# Side-chain replacements in an antibody Fv against a PTS sugar transporter subunit

The target is PTS sugar transporter subunit IIB from Bacillota.

Target sequence: MKKIVLLCNQGLSTSVLVKNMREVVERNNLDYLVNAYSVDSAPTTAVDADVILLGPQIRYKQKEIQDLFPEKPVGIIDMAVYGMFDGKKVVIQARELMGV

Starting Fv, with heavy chain (HC) and light chain (LC) each numbered sequentially: VH: DVQLQESGPSLVKPSQTLSLTCSVTGDSITNGAWSWIRKFPGNRLEYMGYVASNGRASYNPSLKSRISITRDTSKNQYYLDLNSVTTEDTATYYCANFDLDYWGQGTLVTVSA VL: DIVLTQSPATLSVTPGNSVSLSCRASQSVGNLLHWYQQKSHESPRLLIKYASQLASGIPSRFSGSGSGTDFTLSINSVETEDFGMYFCQQDFDLLGTFGGGTKLEIK

Predicted structure:
């Protein structure tokens, strides 16, 4: 079970993206858990993450989050991908960061 | 802008390995994922596989025992190897970026004795 | 695998008339459905992405609609340069699949 954690400052748009990501995970029989949390909760909610993805609106937080988790891969979701709610491309980005 | 160009033999004998090269200009192949697609006689398109930005490949299950997709970042090229070909592998082979909005011109490969 | 069924297989049209091409998916693909044109001796060309978004450089006479399992490509006032093959492609699977194509030909 790999844990994919999305961090954001917006709830509704991220909820749609997470739903789409979970559908991709199920359709392709991937053993991943996908959850999204407020970026402010990262010290507690991202502790067990295998990969951390930041929403594009909080790109400026990348260094802060990486410093909290020096050994975890951290990436930023492209604004166009986020805006189209493209769950497949975000799952692919997570896989690339995790090395799978 | 990104440009892709296929190169390799146009004729391959049955049981041999089909080997193709895609040369990419206008971007580094480390910045994205890169695909191979083929079109059979009769206009059927098949997604063969891709190599991700991290260098790992994913393959169509129907080809998984025969296909290899690799890259050479120093040459900005990626490759298709398809083993043990038969006449059913005769097709036009395309390289393309992962989003399939940039395509090579395609190369016809005929598998014949 | 997700199967995409395109209909009709061949569509004959007089230039200036409008047409619609159908693509039906065996399972929902959300909006992850793209349309391609391929003319003789050319590479596929992206027309529509995400079911309805016109790709860069594509004339506005092309449009796409639908979501889930039923999708339509529309060409308003077909021009002679539009004849060729049209494919839909689902992008929901890691290795997406293509429809069997619709041939658009002159009547």
């Amino acid at each position: 079970m790999k844990k994919i954690v999305l961090l954001c400052n917006q709830g509704l748009s991220t909820s749609v993206l997470v739903k789409n990501m979970r559908e991709v995970v199920e359709r392709n029989n991937l053993d991943y858990l996908v959850n999204a949390y407020s970026v402010d909760s990262a010290p507690t909610t991202a502790v067990d993450a295998d990969v951390i993805l930041l929403g594009p609106q909080i790109r400026y937080k990348q260094k802060e989050i990486q410093d909290l988790f020096p050994e975890k891969p951290v990436g930023i979701i492209d604004m166009a991908v986020y805006g189209m709610f493209d769950g497949k491309k975000v799952v692919i980005q997570a896989r690339e960061l995790m090395g799978v | 802008d990104v440009q892709l160009q296929e190169s390799g033999p146009s004729l391959v004998k049955p049981s041999q390995t089909l080997s193709l090269t895609c040369s990419v200009t206008g971007d580094s192949i480390t910045n994205g994922a890169w695909s191979w697609i083929r079109k059979f006689p009769g206009n059927r398109l098949e997604y063969m596989g891709y190599v991700a930005s991290n260098g790992r490949a994913s393959y169509n299950p129907s080809l998984k025992s025969r296909i290899s997709i690799t890259r050479d970042t120093s040459k900005n090229q990626y490759y298709l190897d398809l083993n043990s070909v038969t006449t059913e592998d005769t097709a036009t082979y395309y390289c393309a970026n992962f989003d399939l909005d940039y395509w090579g011109q395609g190369t016809l490969v005929t598998v014949s004795a | 695998d997700i199967v995409l069924t395109q209909s009709p297989a061949t569509l004959s049209v007089t230039p200036g008339n409008s047409v619609s091409l159908s693509c039906r998916a065996s399972q929902s693909v959300g909006n992850l459905l793209h349309w391609y044109q391929q003319k003789s001796h050319e590479s596929p060309r992206l027309l529509i992405k995400y079911a309805s978004q016109l790709a860069s450089g594509i004339p506005s006479r092309f449009s796409g609609s639908g979501s889930g399992t039923d999708f339509t490509l529309s060409i308003n006032s077909v021009e002679t340069e539009d004849f060729g093959m049209y494919f839909c492609q689902q992008d929901f699977d890691l290795l997406g699949t293509f429809g069997g194509g619709t041939k658009l030909e002159i009547k």

All structures and effects described here come from computational prediction of the interface, not from measurement.

## 1. LC Leu94Asp

LC Leu94Asp is predicted to bind far worse than the starting design, the initial template. In CDR-L3, Leu94 rests against target Asn28 and Ile92 and hydrogen-bonds through its backbone to target Lys88. The variant has no reliably modelled complex, plausibly because a carboxylate is costly to bury beside isoleucine.

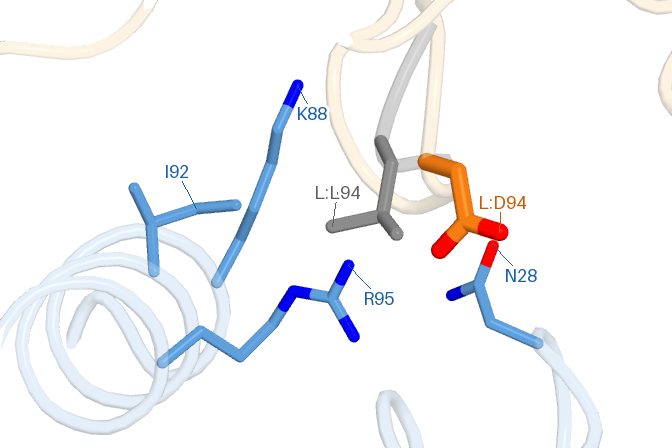
LC Leu94Asp overlaid on the template's pose near target Asn28, Lys88, Ile92 and Arg95, with the old side chain gray, the new one orange and target residues blue. Each close-up shows one of several predicted models, with close polar atoms joined by dashes; the text follows the consensus of the predictions, so the two can differ.

## 2. LC Leu32Tyr and Asp93Gly

Together, LC Leu32Tyr and Asp93Gly are predicted to impair binding severely. Leu32 in CDR-L1 only grazes target Asp86 and Lys88, whereas Asp93 in CDR-L3 forms a salt bridge with target Arg27 and a backbone hydrogen bond to Lys88. Glycine removes the charge and may loosen the loop, but the pose is uncertain and neither replacement is isolated.

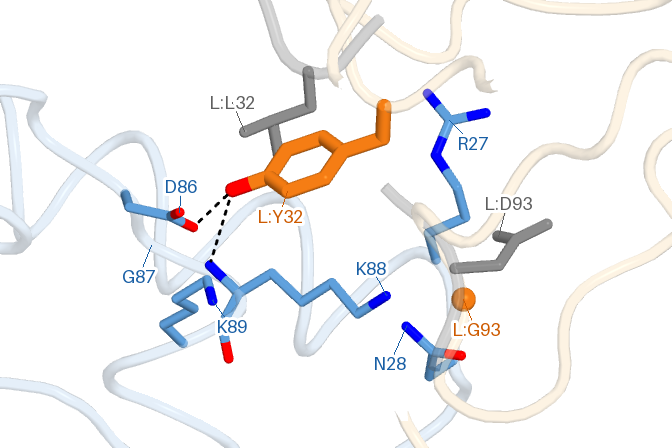
LC Leu32Tyr and Asp93Gly near target Arg27, Asn28 and Asp86 to Lys89.

## 3. LC Asp93Leu

Alone, LC Asp93Leu is predicted to bind more weakly. Leucine cannot pair with the charge of target Arg27, and no dependable pose emerges. The starting loop may therefore rely on that salt bridge, and it remains the template.

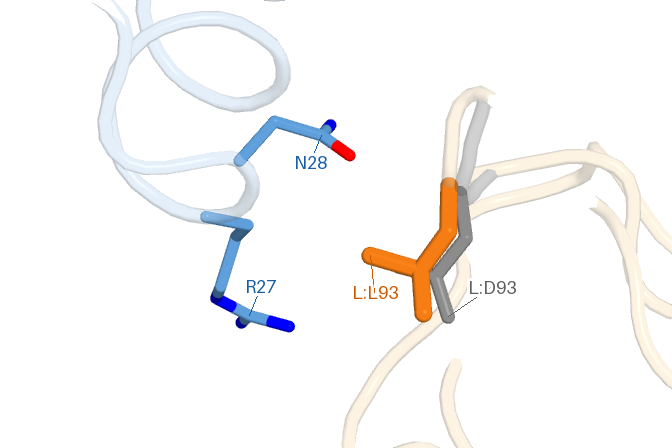
LC Asp93Leu near target Arg27 and Asn28.

## 4. LC Phe92Leu

LC Phe92Leu is predicted to improve binding and becomes the template. Like phenylalanine, this CDR-L3 leucine lies against target Glu23 and Arg27, but it also reaches Val24 and makes a backbone hydrogen bond to Asn28. The smaller side chain probably lets the loop settle against this helix. Elsewhere, LC Asp91 escapes a like-charge approach to target Asp86, while LC Tyr50 loses a hydrogen bond to target Lys89.

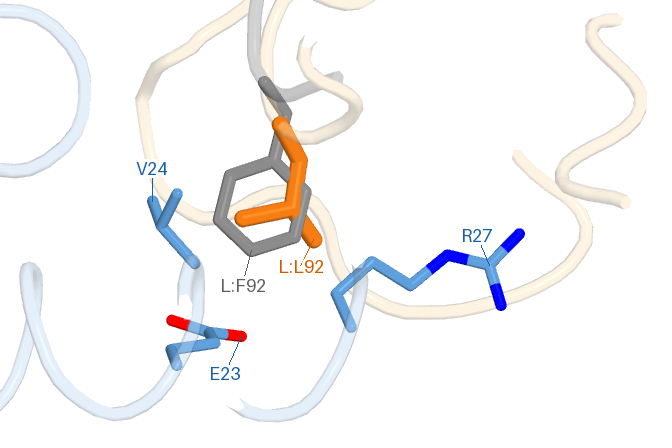
LC Phe92Leu near target Glu23, Val24 and Arg27.

## 5. LC Leu32Tyr and Asp93Leu

With LC Leu32Tyr and Asp93Leu, predicted binding is essentially unchanged, and the template is kept. Tyr32 hydrogen-bonds to target Asp86 and leans on Lys88. Leu93 still touches target Arg27 but gives up the salt bridge and the backbone bond to Lys88. LC Gln27 and Ser28 gain hydrogen bonds to target Arg27, while HC Ala52 and Asn54 lose contact with target Glu96. Gains and losses appear to cancel.

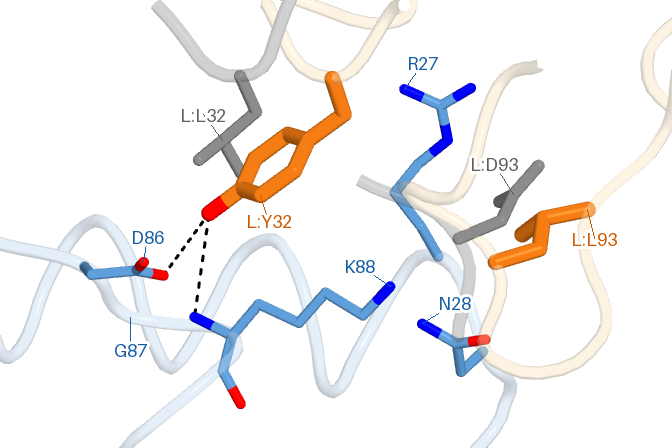
LC Asp93Leu and Leu32Tyr near target Arg27, Asn28, Asp86, Gly87 and Lys88.

## 6. HC Arg56Asn and Ser58Asp, LC Asp93Glu and Gly96Ser

The design combining HC Arg56Asn and Ser58Asp with LC Asp93Glu and Gly96Ser is predicted to bind much worse. In the template, HC Arg56 in CDR-H2 covers target Gly99 and Val100 and hydrogen-bonds to the Gly99 backbone, which the shorter asparagine may not reach. Glu93 keeps its charge but lengthens the side chain, and HC Ser58 and LC Gly96 only brush target Arg95 and Lys88, respectively. With four changes and no credible pose, the cause stays open.

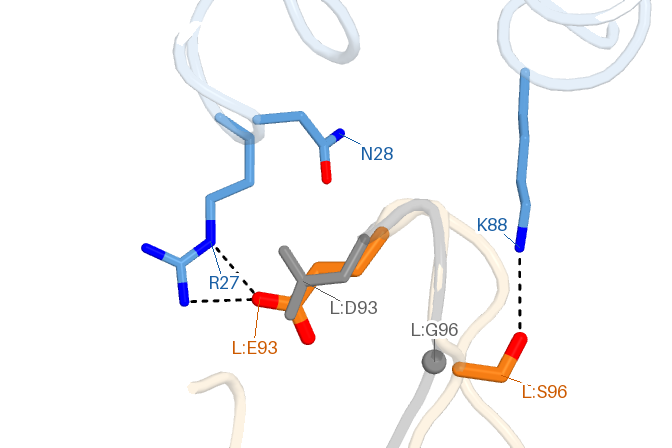
LC Asp93Glu and Gly96Ser near target Arg27, Asn28 and Lys88.

## 7. LC Gly30Ser and Leu32Tyr

LC Gly30Ser with Leu32Tyr is predicted to impair binding. In the template, Gly30 has no stable target contact and Leu32 scarcely meets target Asp86. The variant cannot be placed with confidence, and the old contacts do not explain the loss.

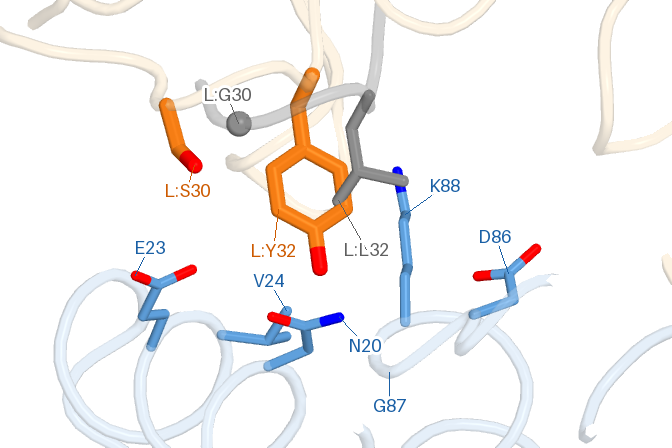
LC Leu32Tyr and Gly30Ser near target Asn20, Glu23, Val24, Asp86, Gly87 and Lys88.

## 8. HC Ser53Arg and Phe98Leu

The pair HC Ser53Arg and Phe98Leu is predicted to bind more tightly and is carried forward. Ser53 in CDR-H2 offers target Glu96 a hydrogen bond, whereas arginine lies along it and provides a salt bridge and a backbone hydrogen bond. Leu98 in CDR-H3 preserves the contact with target Ile92, and LC Leu94 gains packing against target Lys88. Charge complementarity is an attractive explanation, although the two replacements are not separated.

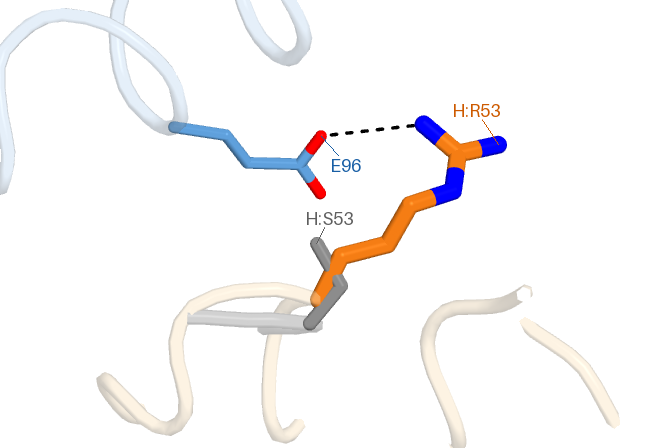
HC Ser53Arg beside target Glu96.

## 9. LC Asp93Ile and Leu94Pro

LC Asp93Ile with Leu94Pro is predicted to bind far more weakly, and its pose is unresolved. In the template, Asp93 pairs with target Arg27, while Leu94 contacts target Asn28, Lys88 and Ile92 and makes backbone hydrogen bonds to the first two. A β-branched residue followed by proline may distort this stretch, in addition to removing the salt bridge.

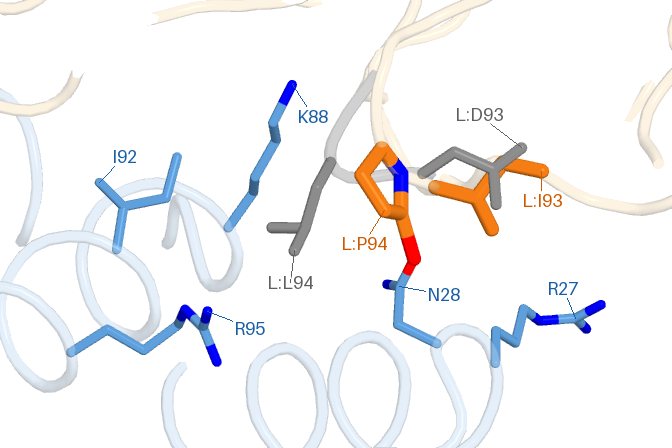
LC Asp93Ile and Leu94Pro near target Arg27, Asn28, Lys88, Ile92 and Arg95.

## 10. HC Arg53Pro and LC Leu92Phe

Combining HC Arg53Pro with the reversion LC Leu92Phe is predicted to impair binding greatly. No convincing complex is obtained. Proline cannot form the salt bridge to target Glu96, and phenylalanine restores the bulkier group beside target Glu23, Val24 and Arg27. Design 4 suggests that the reversion contributes, but the share of proline is unknown.

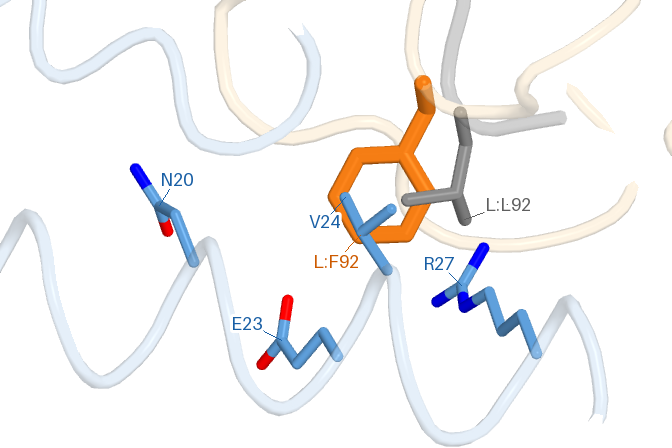
LC Leu92Phe near target Asn20, Glu23, Val24 and Arg27.

## 11. LC Leu94Pro

On its own, LC Leu94Pro is predicted to bind much worse, again without a trustworthy pose. Proline lacks an amide hydrogen and constrains the main chain, so it may disrupt the backbone bonds to target Asn28 and Lys88 while offering less reach toward Ile92. This replacement could suffice to explain design 9.

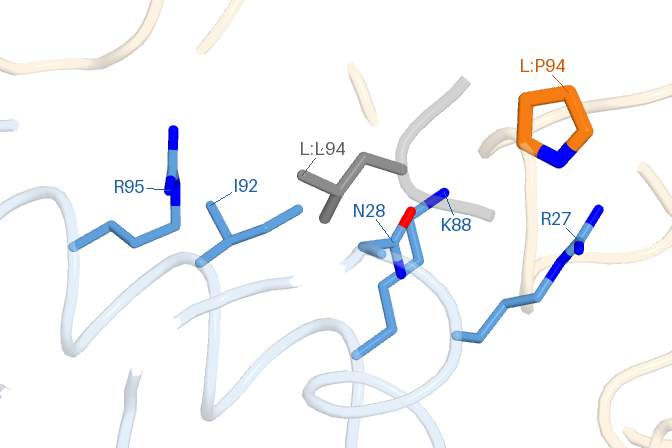
LC Leu94Pro overlaid on the template's pose near target Arg27, Asn28, Lys88, Ile92 and Arg95.

## 12. HC Ala33Ile and Tyr50Trp

HC Ala33Ile and Tyr50Trp are together predicted to bind better, and both enter the template. In CDR-H2, Tyr50 only skims target Ile92, whereas the larger indole sits against it. Ile33 in CDR-H1 keeps a marginal contact with target Glu96 and adds one with Ile92. Fuller nonpolar cover from the HC may account for the gain, even though LC Leu94 loses its packing on target Lys88 and Ile92.

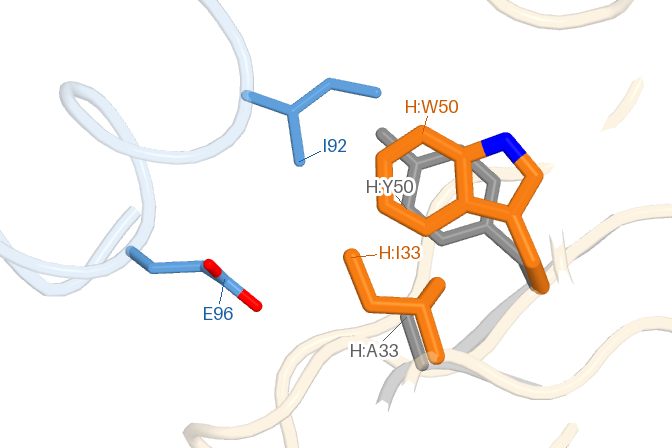
HC Tyr50Trp and Ala33Ile near target Ile92 and Glu96.

## 13. LC Tyr50Asn and Leu94Val

LC Tyr50Asn with Leu94Val is predicted to weaken binding sharply. Tyr50 in CDR-L2 lies over target Met84 and Asp86 and hydrogen-bonds to the latter, whereas asparagine retains only a faint contact with Met84. Val94 still touches target Asn28 and bonds to Lys88, but loses the backbone bond to Asn28. LC Asp91 and Leu92 also lose packing on target Lys88 and Val24, respectively. Either smaller side chain could be responsible.

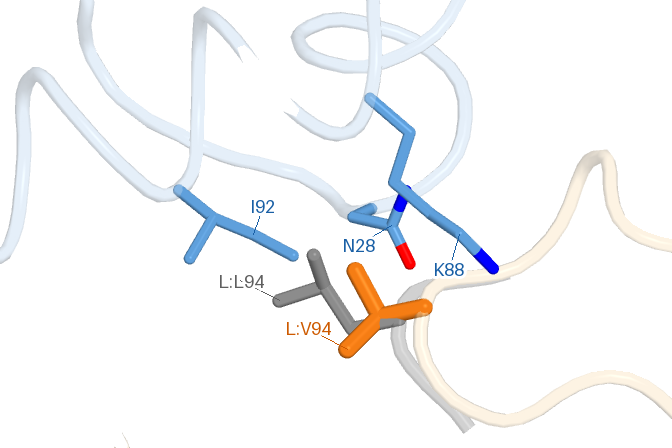
LC Leu94Val near target Asn28, Lys88 and Ile92.

## 14. HC Arg53Thr and Arg56Lys

The design carrying HC Arg53Thr and Arg56Lys is predicted to bind worse. Thr53 packs against target Glu96 and hydrogen-bonds to it, but cannot form a salt bridge. Lys56 still covers target Gly99 and Val100 but misses the hydrogen bond to the Gly99 backbone. Since packing survives at both sites, the loss probably reflects the polar interactions of one or both guanidinium groups.

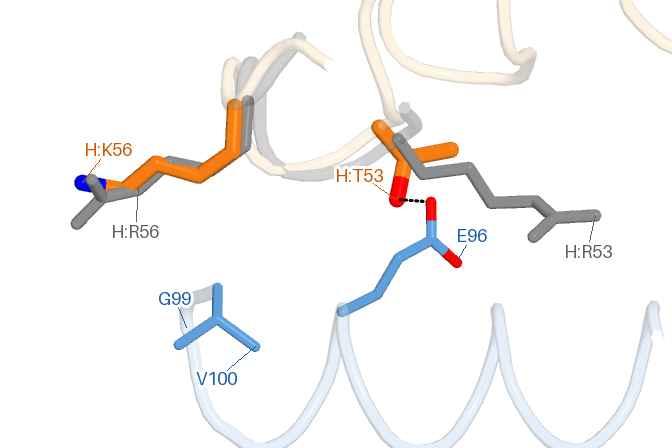
HC Arg56Lys and Arg53Thr near target Glu96, Gly99 and Val100.

## 15. HC Ser58Tyr, LC Gly30Ser, Leu32Tyr and Asp93Leu

HC Ser58Tyr with LC Gly30Ser, Leu32Tyr and Asp93Leu is predicted to improve binding, and this design becomes the template. Ser30 adds a hydrogen bond to target Glu23. Leu93 forfeits the salt bridge but keeps its packing on target Arg27 and its backbone bond to Lys88. Tyr32 lightly touches target Asn20, Glu23, Val24, Gly87 and Lys88, and HC Tyr58, like serine, only grazes target Arg95.

Elsewhere, LC Ser28 gains a backbone bond to target Arg27 and LC Leu94 returns to target Ile92, while LC Ile2, Tyr50 and Asp91 lose some packing. The three LC replacements bring no benefit in designs 3, 5 and 7, so their value seems to depend on their combination or on the altered HC.

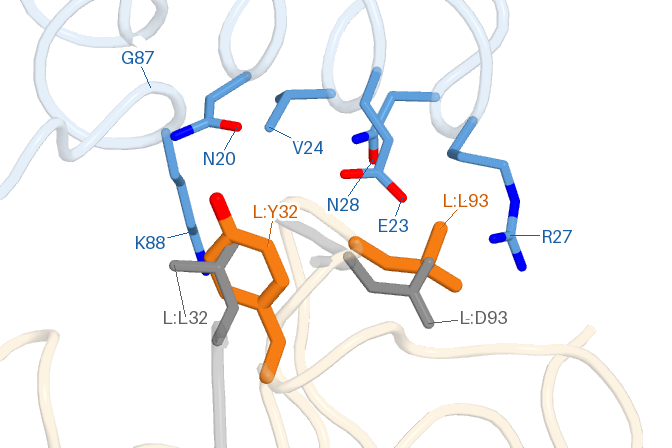
LC Asp93Leu and Leu32Tyr near target Asn20, Glu23, Val24, Arg27, Asn28, Gly87 and Lys88.

## 16. HC Arg56Gln and Asp99Pro

HC Arg56Gln with Asp99Pro is predicted to bind far worse, so the template stands. Gln56 touches target Val100 but loses Gly99. In CDR-H3, Pro99 merely rests against target Lys89, with which aspartate forms a salt bridge. New packing of HC Ile33 on target Ile92 and LC Leu92 on target Val24 apparently fails to compensate.

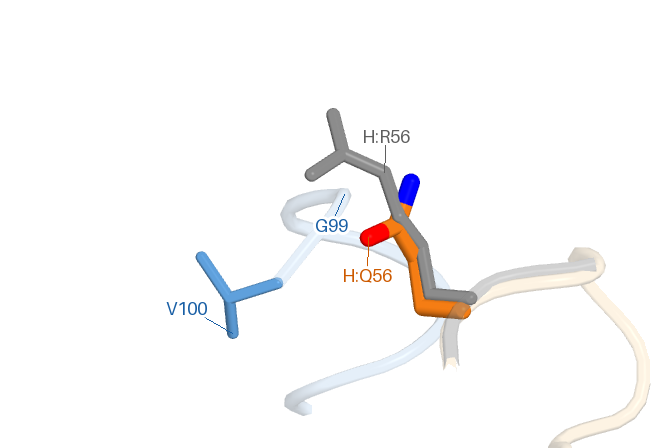
HC Arg56Gln near target Gly99 and Val100.

## The resulting design and the target's preferences

Design 15 is the best overall, with a confidently modelled interface, and is predicted to bind far better than the start. It carries HC Ala33Ile, Tyr50Trp, Ser53Arg, Ser58Tyr and Phe98Leu, and LC Gly30Ser, Leu32Tyr, Phe92Leu and Asp93Leu.

Final sequence: VH: DVQLQESGPSLVKPSQTLSLTCSVTGDSITNGIWSWIRKFPGNRLEYMGWVARNGRAYYNPSLKSRISITRDTSKNQYYLDLNSVTTEDTATYYCANLDLDYWGQGTLVTVSA VL: DIVLTQSPATLSVTPGNSVSLSCRASQSVSNYLHWYQQKSHESPRLLIKYASQLASGIPSRFSGSGSGTDFTLSINSVETEDFGMYFCQQDLLLLGTFGGGTKLEIK

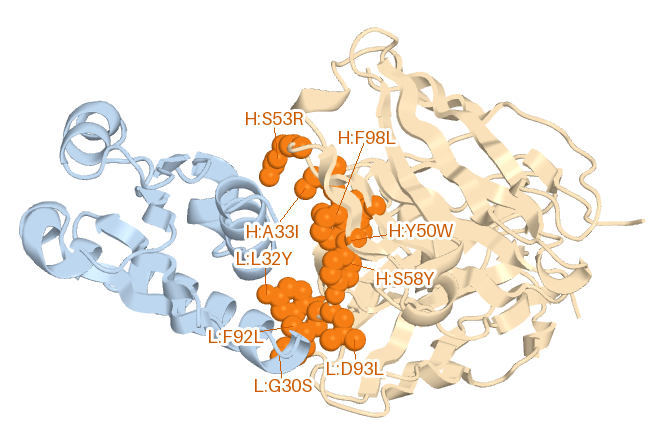
The final complex, with the target pale blue, the binder pale orange and side chains that differ from the start as orange spheres.

The predictions favor nonpolar cover of target Ile92, supplied by HC Trp50 and LC Leu94, surrounded by matched polar partners. These are arginine at HC 53 for target Glu96, arginine at HC 56 for the target Gly99 backbone, aspartate at HC 99 for target Lys89, and tyrosine at LC 50 for target Met84 and Asp86. Each of these preferences rests on combined replacements.

The clearest single-residue evidence lies in CDR-L3, whose backbone bonds to target Asn28 and Lys88. Leucine is favored over phenylalanine at LC 92, and over aspartate or proline at LC 94. The salt bridge from LC 93 to target Arg27 appears dispensable only in a suitable setting, such as the final design, where LC Gln27 and Ser28 hydrogen-bond to that arginine and LC Ser30 bonds to target Glu23. The predictions argue against removing it in isolation, against shortening HC Arg56, and against introducing proline at the loop positions that grip the target.